# Nanobody variants against a bacterial PaaI family thioesterase

Target, a bacterial PaaI family thioesterase: MPRMTIADIEALMDRHFPDWRNFSTLEGLTDRELTLRMPFKTQLLRTGGTISGPAMMALADTAAYFMTLALAGPVPGAATANLDIHFLARPRPGDIIATARMLRLGRRLAVSTVELRSDGSEDVVAHATVTYALPSRDAAH

Starting nanobody, numbered sequentially along the chain: QLQLVESGGGLVQAGGSMRLSCAASRNIGSYPMGWHRQAPGKQRELVAKILRLFTYYADSVKGRFTISRDNTKNTVYLQMNSLKVEDTAVYYCAAEDLEDDEEYWGQGTQVTVSS

All structures and outcomes below were computed, not measured.

## Aspartate 100 to glycine

Binder Asp100, in CDR3, had no assignable contacts because the starting nanobody could not be placed reliably on the target. With glycine, computed binding went up sharply, and this variant became the parent. Gly100 made no consistent contact, so the benefit may have come from loop flexibility or the removal of a negative charge.

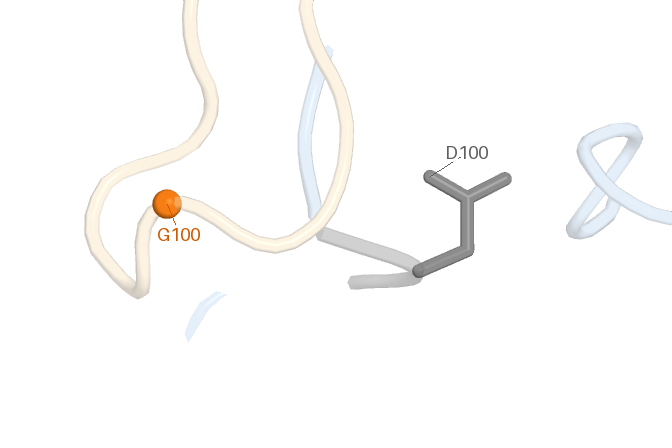
Aspartate 100 to glycine, with old side chains gray, new ones orange and target residues blue, though none is near enough to appear here. In every panel, a dashed line is a polar contact in that particular model; the text follows the consensus of the predictions, so the two can differ.

## Lysine 49 to tryptophan and leucine 98 to threonine

In CDR2, Lys49 hydrogen-bonded to target His16 and lay against it and Phe17. In CDR3, Leu98 contacted target Leu12 and His16. The predicted effect was strongly negative, and no reliable binding mode remained. Disturbing two partners of His16 may explain this, though neither substitution was tested alone.

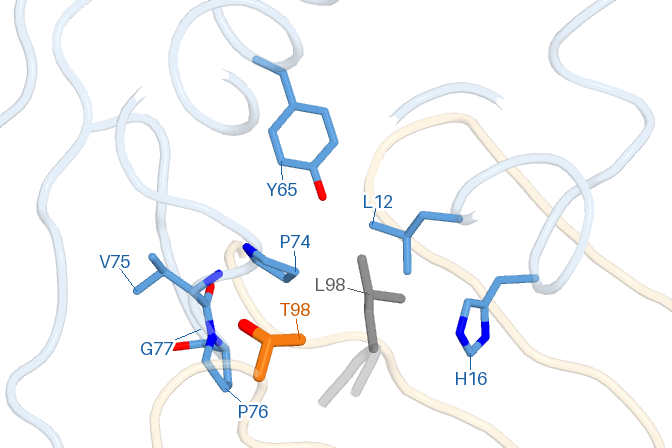
Leucine 98 to threonine, near target Leu12, His16 and Pro74.

## Phenylalanine 54 to threonine

The ring of Phe54, in CDR2, sat among target Met13, Phe17, Trp20 and Thr62. Threonine was computed to be highly unfavorable, leaving the nanobody without a dependable placement. A small polar side chain probably could not fill this largely hydrophobic pocket.

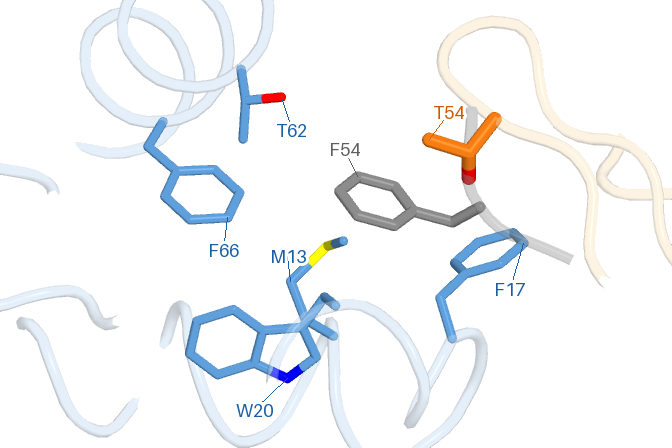
Phenylalanine 54 to threonine, among target Met13, Phe17, Trp20, Thr62 and Phe66.

## Leucine 53 to histidine and phenylalanine 54 to isoleucine

Binder Leu53 grazed target Ala58 and Thr62, next to the pocket holding Phe54. The variant underperformed the parent in silico. His53 gained a hydrogen bond to target Asp61 and Ile54 stayed in the pocket, but binder Arg52 lost its bond to target Tyr132. Losing the aromatic ring at 54 may have outweighed the new bond, although histidine could also have contributed.

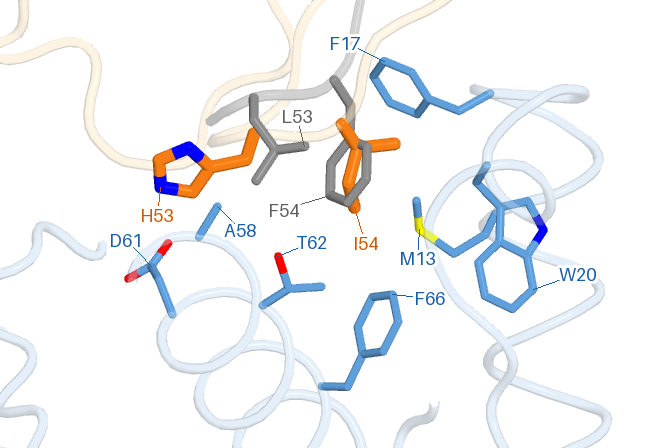
Leucine 53 to histidine and phenylalanine 54 to isoleucine, with target Phe17, Trp20, Ala58 and Asp61.

## Glycine 29 to leucine and threonine 55 to valine

Gly29, in CDR1, lightly touched target Ala78 and Ala79, while Thr55, in CDR2, brushed target Phe17. Computed binding was essentially unchanged, and the parent was retained. Leu29 only just reached target Thr80 and Val55 remained peripheral, so neither seemed to bury much hydrophobic surface.

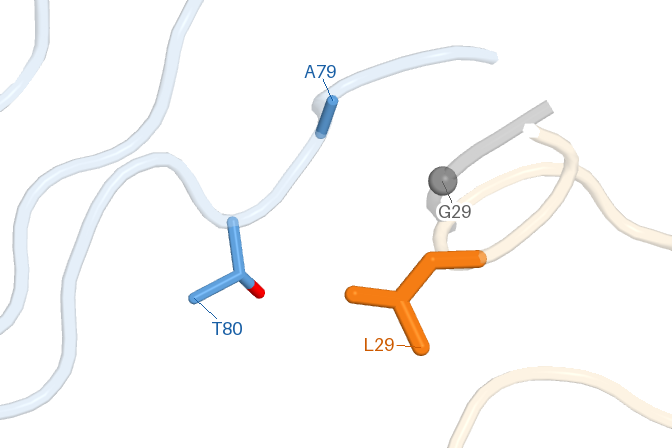
Glycine 29 to leucine, beside target Ala79 and Thr80.

## Leucine 53 to isoleucine and aspartate 97 to glycine

Binder Leu53 had marginal contact with target Ala58 and Thr62, and Asp97, in CDR3, rested on target Pro76. The pair was computed to be favorable and was carried forward. Ile53 settled against target Phe23 and Ala58, whereas Gly97 scarcely reached Pro76. Isoleucine's branching may have fitted this nonpolar patch better, or removing a charge beside the proline may have helped.

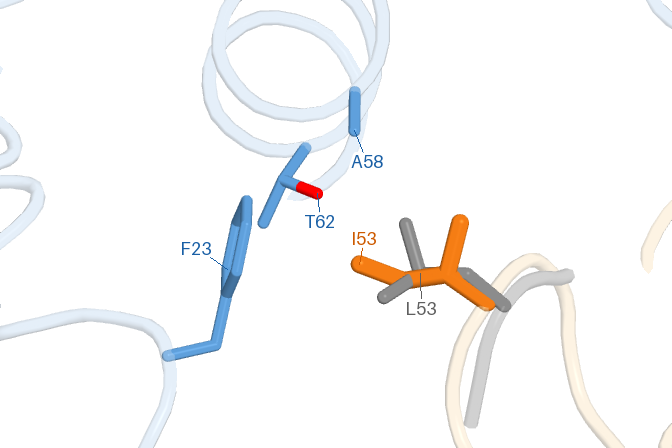
Leucine 53 to isoleucine, with target Phe23, Ala58 and Thr62.

## Serine 30 to arginine and threonine 55 to glutamine

Ser30, in CDR1, hydrogen-bonded to the backbone of target Ala78 through both its hydroxyl and its own backbone. Binder Thr55 skimmed target Phe17. Computed binding went down. Arg30 lay against target Gly77 and Ala79 without either bond, and Gln55 added no contact. A bulky residue at 30 probably suited this close backbone approach poorly.

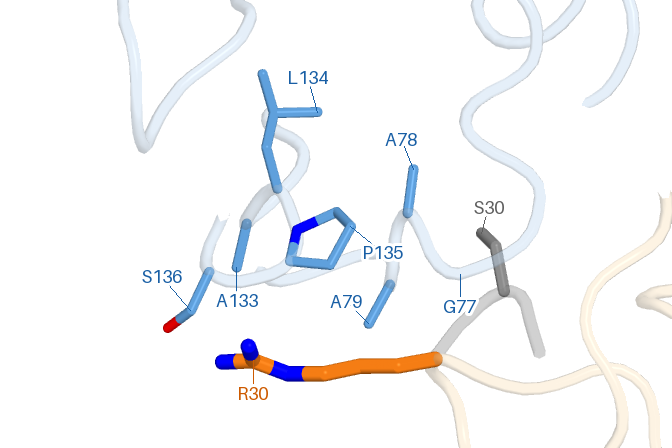
Serine 30 to arginine, near target Gly77 to Ala79 and Ala133 to Ser136.

## Glycine 29 to glutamate and glycine 97 to threonine

Both binder glycines made only glancing contacts, Gly29 with target Ala78 and Ala79, and Gly97 with target Pro76. The variant outperformed the parent in silico and replaced it.

Glu29 lay along target Ala79 and Thr80, hydrogen-bonding to both the backbone and the side chain of Thr80, while Thr97 restored packing against Pro76. Binder Ser30 traded its bonds to target Ala78 for one to Gly77, and binder Pro32 and Glu96 met target His16. A carboxylate can accept bonds from a backbone amide and a hydroxyl together, which likely suited this strand.

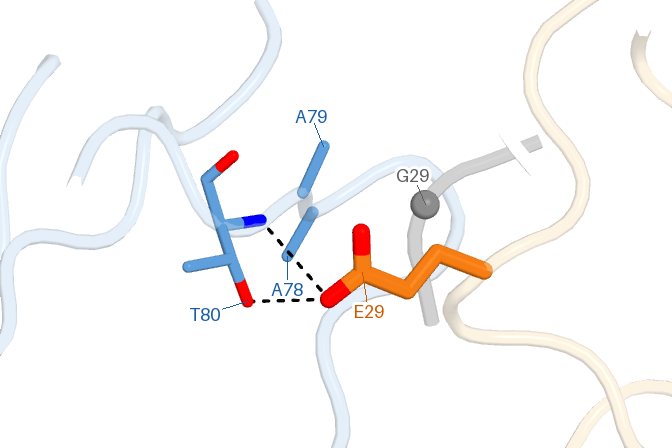
Glycine 29 to glutamate, alongside target Ala78, Ala79 and Thr80.

## Leucine 98 to glutamine and glutamate 99 to isoleucine

Binder Leu98 now nestled among target Leu12, His16, Leu69 and Pro74, with backbone hydrogen bonds to Arg15 and His16. Its neighbor Glu99 touched Pro74 and also bonded to Arg15 through its backbone. The predicted effect was negative. The nanobody shifted, Ile99 took over contact with Leu12 and His16, and Gln98 hardly reached the target. The polar glutamine was probably a poor match for leucine's hydrophobic site.

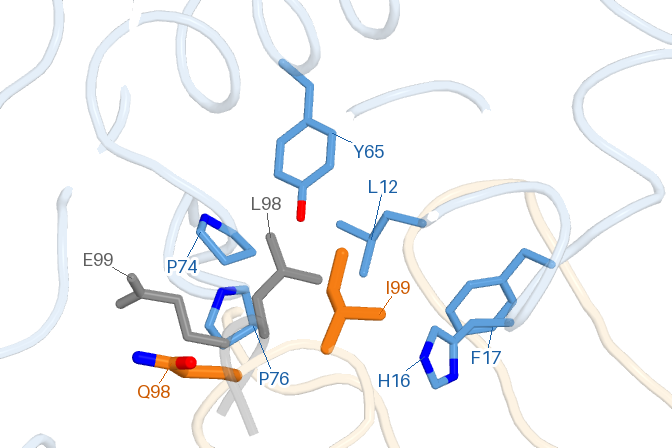
Leucine 98 to glutamine and glutamate 99 to isoleucine, with target Leu12, His16, Pro74 and Pro76.

## Glutamate 29 to glutamine and leucine 51 to phenylalanine

Binder Glu29 held target Thr80, and Leu51, in CDR2, leaned on target Phe17. Computed binding dropped steeply. Gln29 still touched Thr80 but made no hydrogen bonds to it. Phe51 reached target Tyr65 as well as Phe17, while binder Phe54 lost contact with target Phe23. The missing bonds, crowding by the new ring, or both may have been responsible.

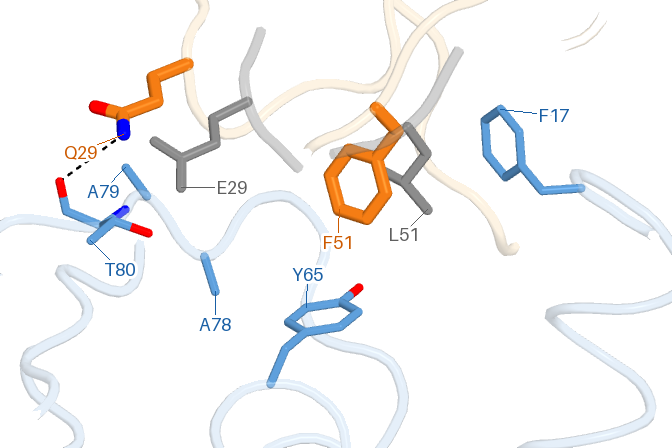
Glutamate 29 to glutamine and leucine 51 to phenylalanine, with target Phe17, Tyr65 and Thr80.

## Arginine 52 to serine

Arg52, in CDR2, formed a salt bridge with target Asp61, lay against Tyr65 and hydrogen-bonded to Tyr132. Serine was computed to be very unfavorable. It kept the Tyr65 contact and bonded to the backbone of target Ala78, but the nanobody moved and its Glu29 lost the bonds to target Thr80. Arginine's reach and charge apparently helped set the orientation of the whole binder.

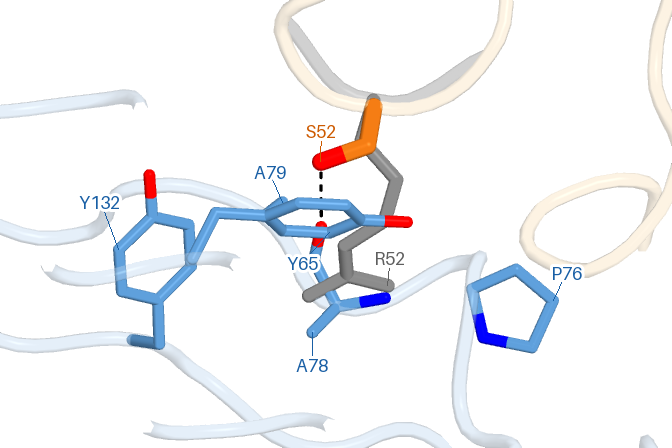
Arginine 52 to serine, near target Tyr65, Ala78 and Tyr132.

## Serine 30 to isoleucine and threonine 55 to alanine

Binder Ser30 touched target Pro76 and Ala78 and bonded to the Gly77 backbone, while Thr55 remained at the edge of target Phe17. This variant underperformed in silico. Ile30 covered target Gly77 to Ala79 without a hydrogen bond, and binder Tyr31 lost contact with Pro76. Since Ala55 stayed peripheral, losing the small, polar serine was the likelier cause.

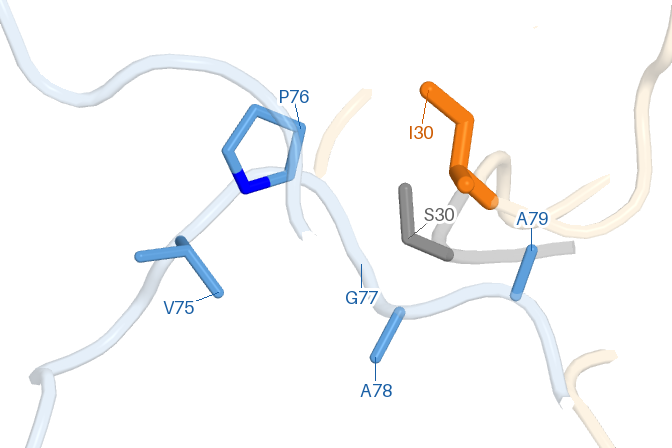
Serine 30 to isoleucine, beside target Val75 to Ala79.

## Leucine 98 to valine

Binder Leu98 spanned target Leu12, His16, Leu69 and Pro74. Shortening it had a large negative predicted effect. Val98 retained only Leu12, and the backbone bonds to target Arg15 and His16 disappeared. Hydrophobicity alone seemed insufficient without leucine's length and shape.

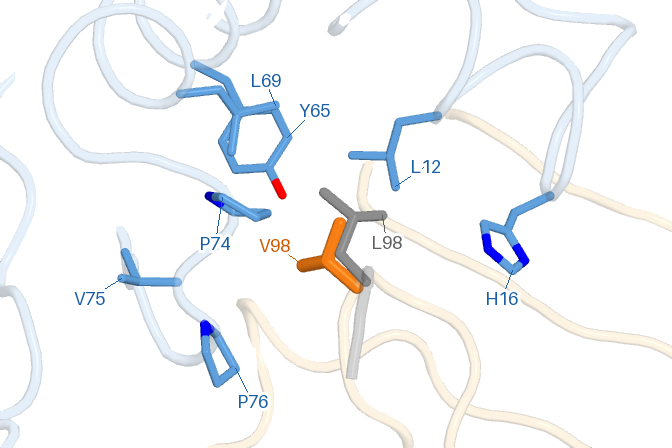
Leucine 98 to valine, among target Leu12, His16, Leu69 and Pro74.

## Glutamate 29 to glycine

This substitution removed the binder side chain that bonded to target Thr80, leaving Thr97 in place. Computed binding fell sharply. Gly29 merely brushed target Gly77 to Ala79, and binder Ser30 returned to its earlier bonds with Ala78. By isolating position 29, this variant suggested that glutamate had supplied much of the gain when it arrived with Thr97.

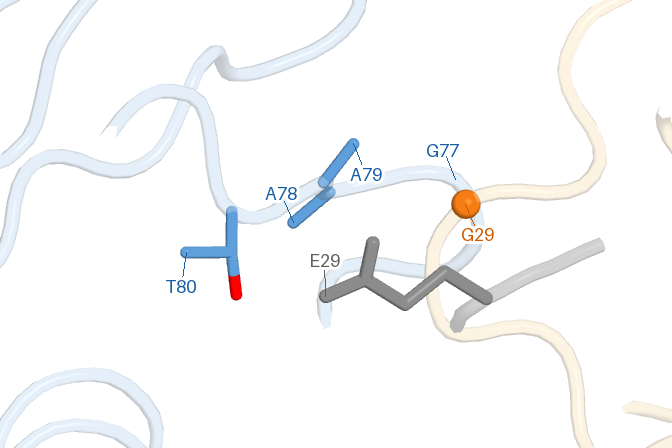
Glutamate 29 to glycine, alongside target Gly77 to Thr80.

## Leucine 51 to glycine

Binder Leu51 contacted only target Phe17. Glycine was computed to be strongly unfavorable, and the complex could no longer be modelled with confidence. Besides covering Phe17, leucine may have supported the CDR2 shape that presented Arg52 and Phe54.

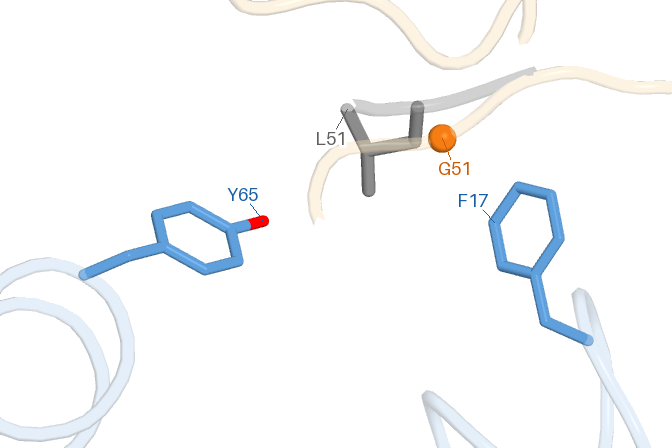
Leucine 51 to glycine, near target Phe17 and Tyr65.

## The final design and what the target favored

The best design combined glycine 29 to glutamate, leucine 53 to isoleucine, aspartate 97 to threonine and aspartate 100 to glycine. It far outperformed the start in silico and had a confidently predicted interface.

Final nanobody: QLQLVESGGGLVQAGGSMRLSCAASRNIESYPMGWHRQAPGKQRELVAKILRIFTYYADSVKGRFTISRDNTKNTVYLQMNSLKVEDTAVYYCAAETLEGDEEYWGQGTQVTVSS

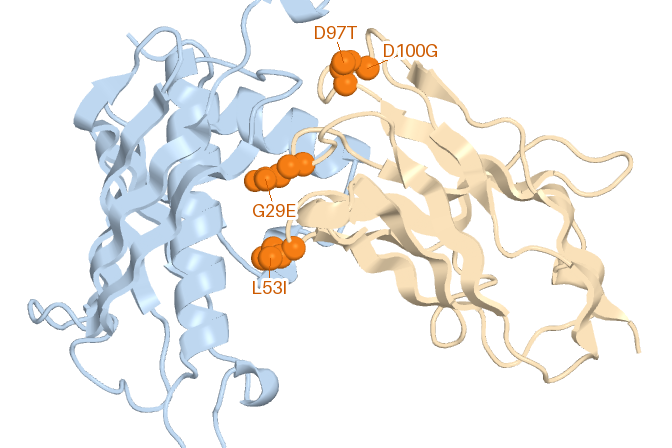
The final complex, with the target pale blue, the binder pale orange and side chains that differ from the start as orange spheres.

The predictions favored a hydrophobic center: an aromatic ring at binder position 54 in the pocket around target Met13, Phe17 and Trp20, leucine at 51 against Phe17, and leucine at 98 between target Leu12 and Pro74. Around it they favored polar anchors, with arginine at 52 for target Asp61 and Tyr132, and glutamate at 29 for target Thr80. Glycine was preferred to aspartate at 100 despite making no steady contact.

Support for binder Ser30, Lys49, Ile53 and Thr97 was less direct, coming only from paired substitutions, and position 55 stayed peripheral throughout. The predictions argued against shrinking the side chains at 29, 51, 52, 54 or 98 and, more tentatively, against bulk at 30 or a polar residue at 98.